Changes to a minibinder against a putative gamma-glutamylcyclotransferase

The target was a putative gamma-glutamylcyclotransferase from Insolitispirillum peregrinum.

Target sequence: MTPSFAIQHAGQAAQDEPLFVFGSLMDMDLLAVVLGDCQHLRHAAAVLPGYRRCCVEDEVFPIVVQDDISTVDGLLVHGLTARDLDRILFFEGPAYALLPCEVDHLDSDRRRRTPARAFFATALLSPRPQSWDYAYWQAQEKPLALNIAAETMALYGSVAASDLSGALWDGIKARAVARLSTGEGIRCAA

Starting binder: MNKYLKSAIYLIEIYEKLKDKPTEYFKAQLEQLYDFFLDKLIEYLESGGSPDDDDTDVYKRGA

Here is the predicted structure of the unmutated complex.
């Protein structure tokens, strides 16, 4: 398995489509940790119809599941480079698949159906019936999530995303937790 | 059903839906994911696991 998938496929038409984000990547501080630099990106409000945003068993981040009567509010991210996408693929890992979708773009007087791509869950992630609350995550979970993202992305280019599990993953989490108690982690607004 | 097997089946279903252009990028990614889940399923079975186990937690990484 090659660790640099998006770079190998640079210039593909699908690579130019915007990324729809509906979870932690909506947070600009988290996105900046994952990408290192996100000043070149443009965001727009968007809606994914026919899905519901759910909590995930034993996790603090969400997935979307099909639900014909529901919608998911999120953001379209434009301007991702191949390297940006490769970093996001590494961050998301094999629990998600990046797939095409269509979203309603909300930047004008009328909604515009727009081709996009999004990270949809594999069966590794089990949905809970509860809706995922972004504001709650930002208030309660974000400080740890920022530290986990920083520890994770420090390994970008050194290991494959699929190898970032077991003891290596446990070490990332332990160091991320430890940084909260020392105050050395990435701070969030209180 | 074992989560690796469920994921592999899910990826086959998605792959069949992505038959047309411009899907080569997504197809290549799905093939890599399928190979990952198949390898993990094989490792699990070789360790004495069952494909019918519904609550296996053999891969531990969240995004």

All structures and binding effects here were computed, and none was measured.

1. With Y10F, F26E and Q29H, the binder was predicted to hold the target less firmly, though with some doubt. F10 still lay against target T122. In helix 2, E26 traded hydrophobic contact with target L98, L99 and P100 for a salt bridge to R117, close to the like-charged E17. H29 kept the hydrogen bond to the target's L98 backbone, but binder R61 lost its bonds to the target's F90 and F91 backbone. The starting design remained the incumbent, the best so far.

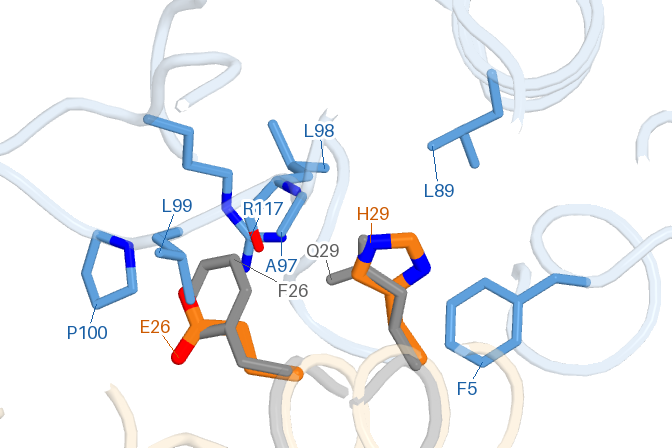
F26E and Q29H near target L98, L99 and R117, with old side chains gray, new ones orange and target residues blue. These views use one predicted model apiece and draw its polar contacts as dashes; the text goes by what most predictions agree on, which may be fewer bonds.

2. For the I14D, Y25F, Q29N and K60A mutant, the modelled interface bound far worse. No reliable pose emerged, so the new contacts were unknown. Binder I14 had rested on target L99, while Y25 and Q29 had met F5 and L98. Putting a carboxylate against a leucine was one plausible cost.

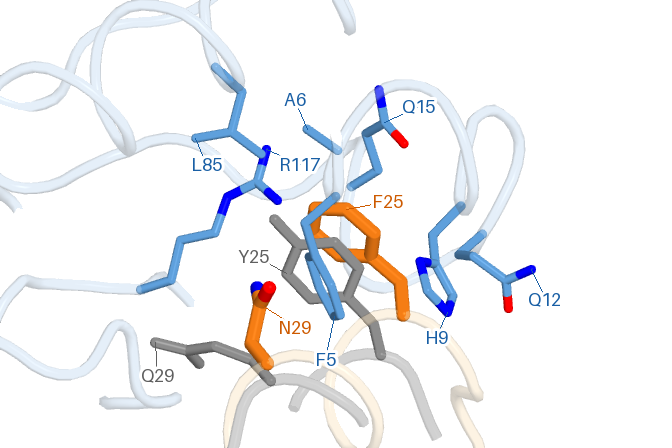
Y25F and Q29N near target F5, H9 and L85, with the mutant laid onto the earlier pose.

3. As for L18A, F26Y and G62A, the binder ended up binding far worse in the prediction. Shortening L18 in helix 1 removed its contact with target P100, and the pose shifted. Y26 kept the phenylalanine's contacts and added a hydrogen bond to target E17, while A62 in the tail found no steady partner. Uncovering P100 may have contributed.

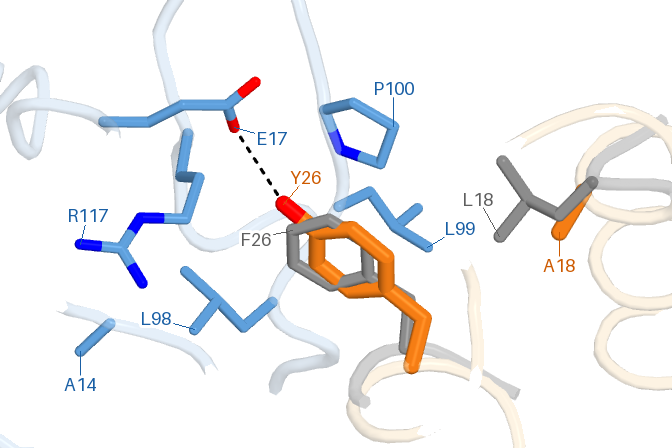
F26Y and L18A near target E17, L99 and P100.

4. In terms of predicted binding, Y4H, Y10H, F36W and F37K together were a large step backward. The binder could not be placed with confidence. Y4, Y10 and F37 had covered target T122 and L124, and F36 had touched P94. More polar side chains probably suited this largely nonpolar patch poorly.

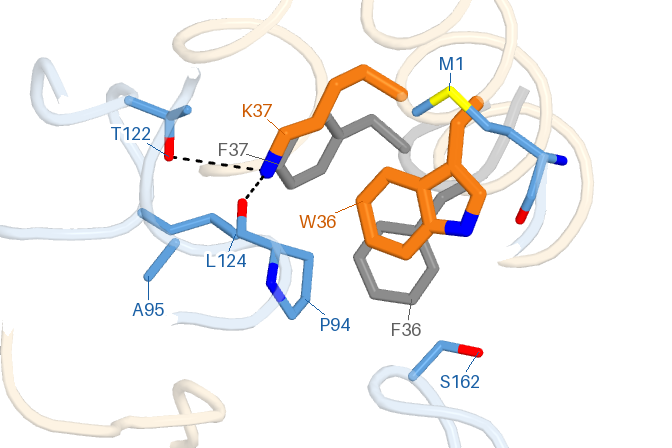
F36W and F37K near target P94, T122 and L124.

5. For the K6F, A28L and R61E mutant, expected binding was far weaker than the incumbent's. There was no dependable pose. Binder K6 had touched target A123, and A28 had touched F5. R61 had lain against target L164 and W169 and hydrogen bonded to the F90 and F91 backbone. Glutamate cannot donate such bonds, making it a likely suspect.

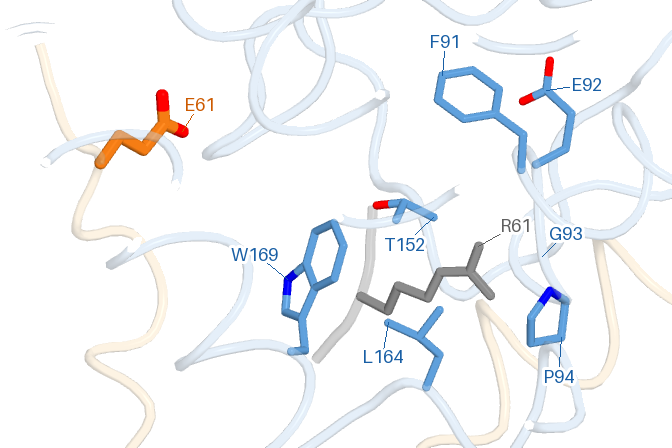
R61E near target F91, L164 and W169, with the mutant laid onto the earlier pose.

6. With Y25E, Q29H and K60F, the modelled binder held the target less firmly. E25 gave up the tyrosine's contacts with target F5, H9 and L98 for a salt bridge to R117. H29 retained the bond to target L98, and F60 met S165. The pose moved, pulling binder L18, L30 and Y59 off target P100, L99 and P94, respectively. The new charge pair apparently did not repay the lost packing.

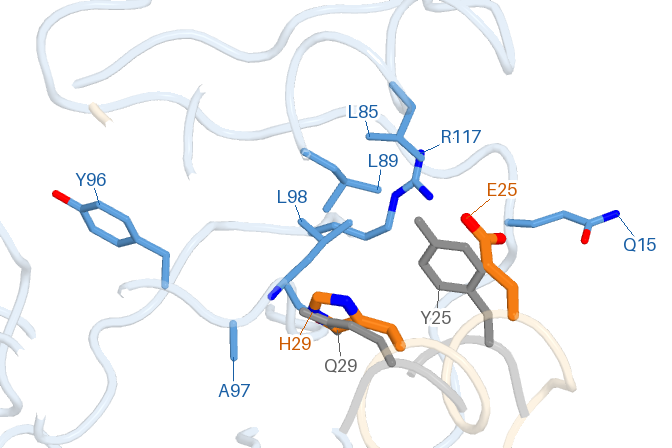
Y25E and Q29H near target L89, L98 and R117.

7. For the I14Q, L18Y and Q29H mutant, the interface was predicted to bind better. Q14 still touched target L99, Y18 covered P100, and H29 kept the backbone bond to L98, though binder Q32 left target F5. An aromatic ring stacks well on proline, so Y18 may have helped, but the nearly unchanged contacts did not settle it. All three changes were carried forward.

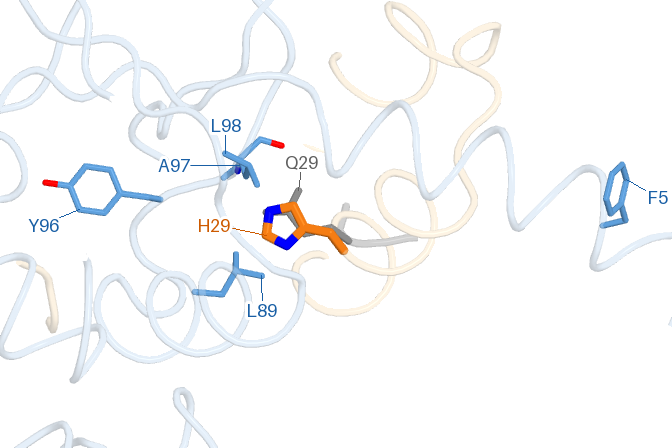
Q29H near target F5, L89 and L98.

8. As for F26E, L41F, Y44H and V58N, the binder ended up with better computed binding. E26 left target L99 and P100 for L98 and a salt bridge with R117, while binder P22 took up contact with P100. In the tail, N58 made a backbone bond to target G166, and T56 replaced V58 on L124. H29 moved from target L98 to L89. F41 and H44 had no steady target contact. This became the incumbent, although F26E had also appeared in mutant 1, suggesting that its value depended on the accompanying changes.

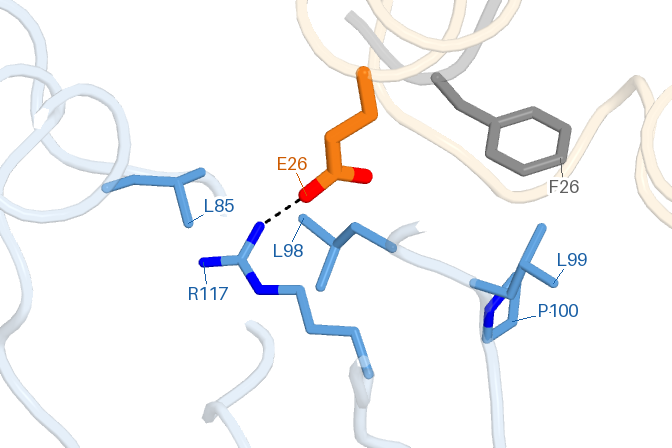
F26E near target L98, P100 and R117.

9. In terms of modelled binding, Q14V, E26D, L33V and G62T were a major step backward. V14 stayed on target L99, D26 kept the salt bridge to R117, and T62 touched F91. The shorter V33, however, no longer reached target P94 and A97, and binder Y10, P22 and Y25 also lost packing. A gap under helix 2 was a plausible cause.

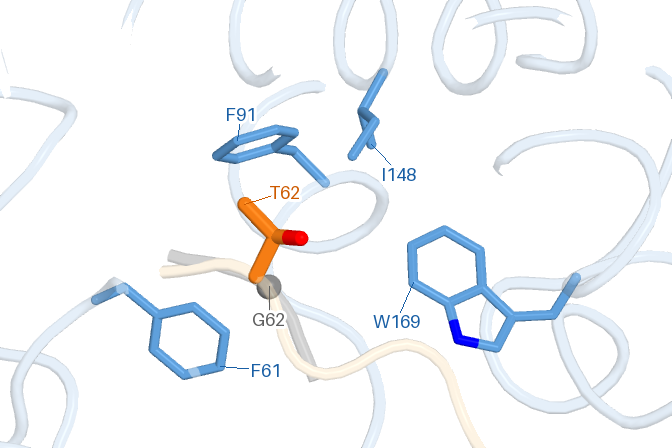
G62T near target F61, F91 and W169.

10. For the Y25I, A28W, Y59S and K60M mutant, expected binding was weaker than the incumbent's. I25 kept target L85 but lost L89 and the tyrosine's hydrogen bond to D86. S59 lost the ring's contacts with target P94, S162 and S165. M60 touched S165, whereas lysine had bonded to the F91 backbone. W28 found no lasting contact, and the pose shifted. Removing the tyrosines probably left too little surface covered.

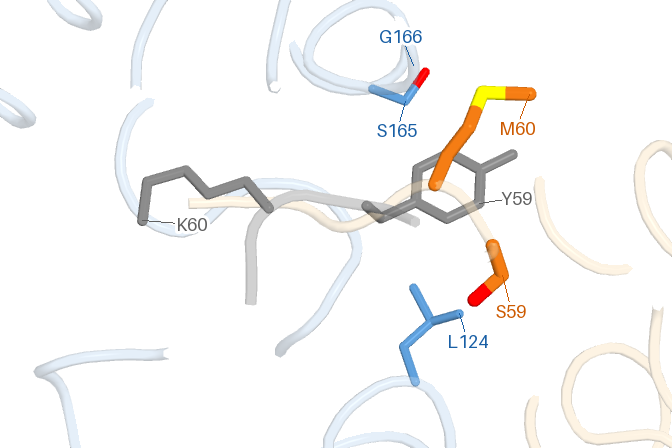
K60M and Y59S near target L124, S165 and G166, with the old binder laid onto the new pose.

11. With S7N, E24K, L30A and R61K, the binder was predicted to hold the target much less firmly. No credible pose was found. Binder S7 had hydrogen bonded to the target's A123 backbone, L30 had covered L99, and E24 had only grazed F5. R61 had paired with target E59 in the incumbent's model, so its placement was evidently variable. Keeping its charge did not rescue this combination.

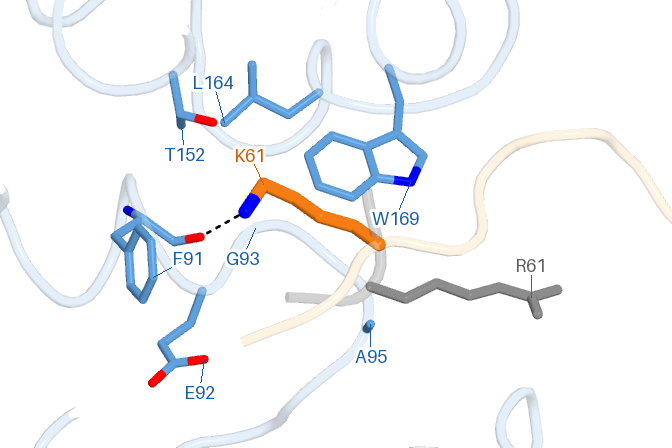
R61K near target F91, L164 and W169.

12. For the Y10F, P22L, D55K and D57E mutant, the computed interface bound better. F10 spanned target L99 and T122, where tyrosine had been touching only L99. L22, in the loop between the helices, stayed on target P100. K55 had no steady contact, and E57 just brushed target S165. Better nonpolar packing could explain the gain, although Y10F had also been in mutant 1. These changes made the new incumbent.

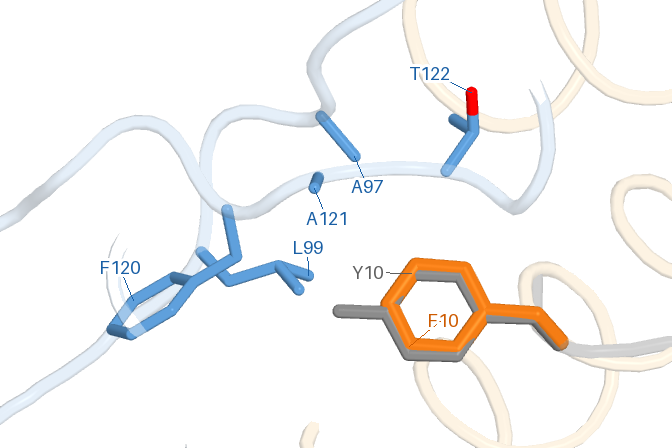
Y10F near target L99, A121 and T122.

13. As for K3E, K6Q, L30S and R61E, predicted binding ended up far worse. E3 lost contact with target L124 and a hydrogen bond to S126, while Q6 stayed on A123. S30 no longer reached target L99. R61 had bonded to the backbone of target F91, A161 and L164, whereas E61 sat beside the like-charged E59. Both lost anchoring and repulsion probably counted.

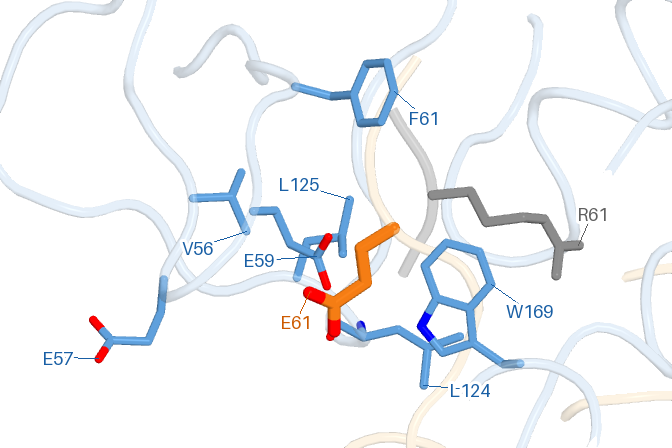
R61E near target E59, L125 and W169.

14. In terms of predicted binding, F10K, Q14Y and L30F were a step backward. K10 kept target T122 but left L99. Y14 and F30 both met target A97 and L99, and Y14 added a bond to the A121 backbone. Elsewhere, binder K3, T56 and A63 lost contacts. The added rings may have crowded the site, or lysine may have been a poor substitute for phenylalanine.

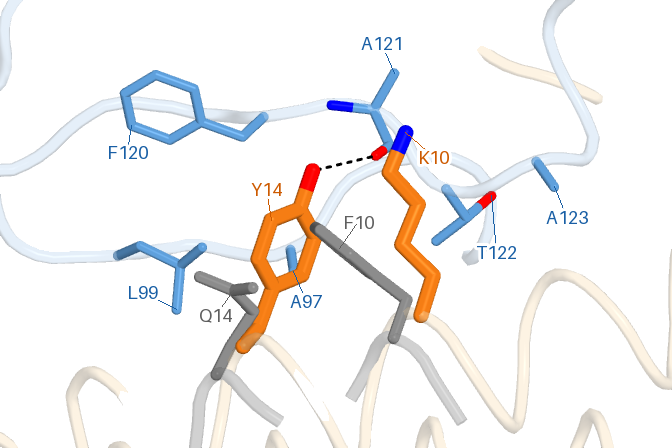
F10K and Q14Y near target A97, L99 and T122.

15. For the K6F, L22I, E57Q and A63H mutant, expected binding was weaker than the incumbent's. F6 lost target A123, I22 kept P100, and Q57 made no steady contact. The terminal A63 had tucked against target Y96, with backbone bonds to S24 and E92, but H63 only skimmed S165 and G166 in a shifted pose. Histidine may have been too bulky for the alanine's niche.

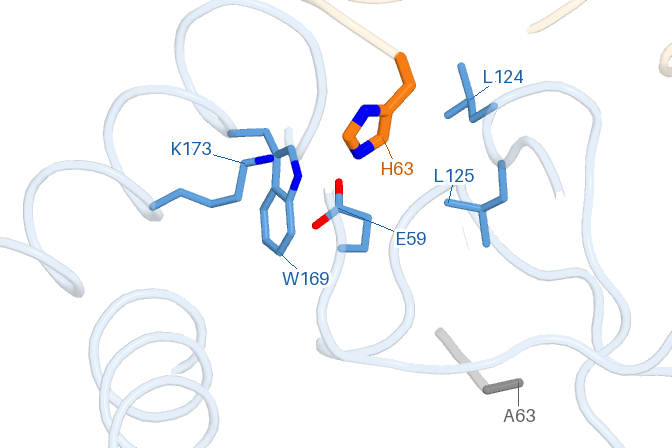
A63H near target E59, L124 and W169, with the old binder laid onto the new pose.

16. With Y18I, E26Q, E57T and R61G, the modelled binder held the target less firmly. I18 still touched target P100, and T57 remained marginal. Neutral Q26 lost the salt bridge to target R117, and binder K21 lost its backbone bond to that residue. G61 had no side chain to replace arginine's hydrogen bonds or its packing on target L164 and W169. Either site could account for the decline.

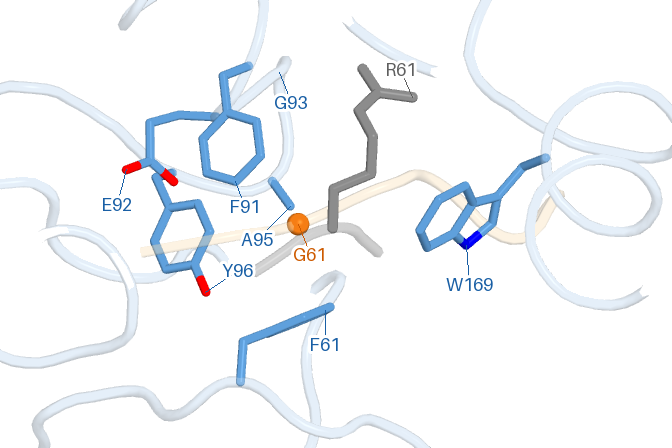
R61G near target F91, E92 and W169.

17. For the K21R, F37H and A63V mutant, the interface was predicted to bind about the same. R21 gained target P100 and a salt bridge to E102, but lay near the positive R117. H37 exchanged contact with target T122 for a bond to the P94 backbone. V63 left target E92 and Y96 for F91, A145 and I148. Gains and losses may have cancelled, and the incumbent stayed.

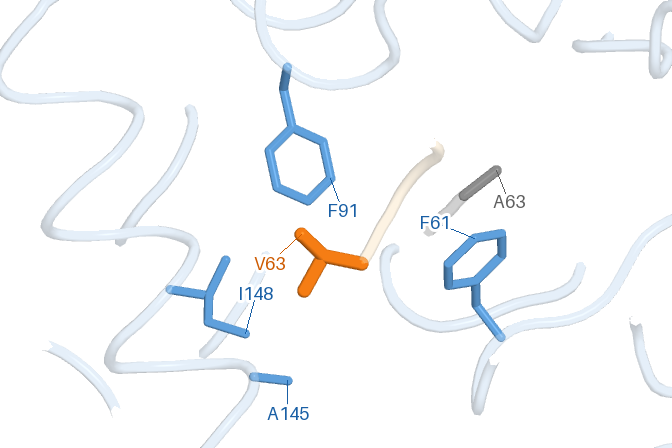
A63V near target F91, A145 and I148, with the old binder laid onto the new pose.

18. As for F10R, L30M, F36E and K60I, the binder ended up binding worse in the prediction. R10 left target L99 and T122 for A123 and a bond to the A121 backbone, while M30 stayed on L99. E36 lost target P94, and I60 lost a salt bridge to E59 while touching L124. Replacing aromatic rings with charges probably cost more than the new contacts returned.

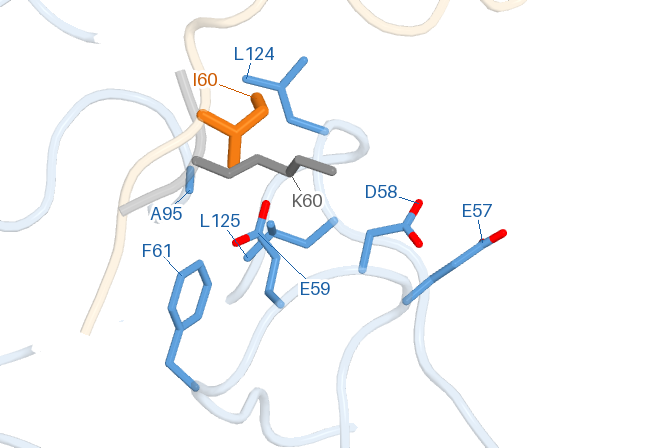
K60I near target E59, L124 and L125.

The best design overall was mutant 12, which combined the changes from mutants 7, 8 and 12 and was predicted to bind far better than the start.

Final binder: MNKYLKSAIFLIEQYEKYKDKLTEYEKAHLEQLYDFFLDKFIEHLESGGSPDDDKTENYKRGA

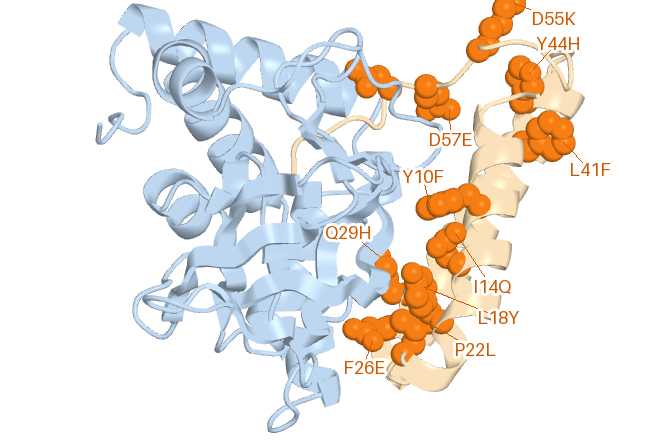
The final complex, with the target pale blue, the binder pale orange and side chains that differ from the start as orange spheres.

No change was tried alone, so the preferences at individual positions are inferences. The predictions favored broad nonpolar cover of the target: binder F10 and L30 on L99, Y18 and L22 on P100, and L33, F36, F37 and Y59 around P94. They also favored Y25 against target F5, L85 and L89, with H29 beside it on L89, and binder Y4 and F37 on target L124.

Around that packing, the favored polar contacts were binder E26 with target R117, S7 with the A123 backbone, and K3 with S126. In the tail, the models preferred K60, R61 with its hydrogen bond donors, and a small residue at 63, although the tail's placement varied. Histidine at 37 and valine at 63 were tolerated together with R21.

The predictions argued against shrinking binder L30 or L33, putting a charge at 10, 25, 36 or 37, and replacing R61. New hydrogen bonds or salt bridges often failed to make up for lost packing.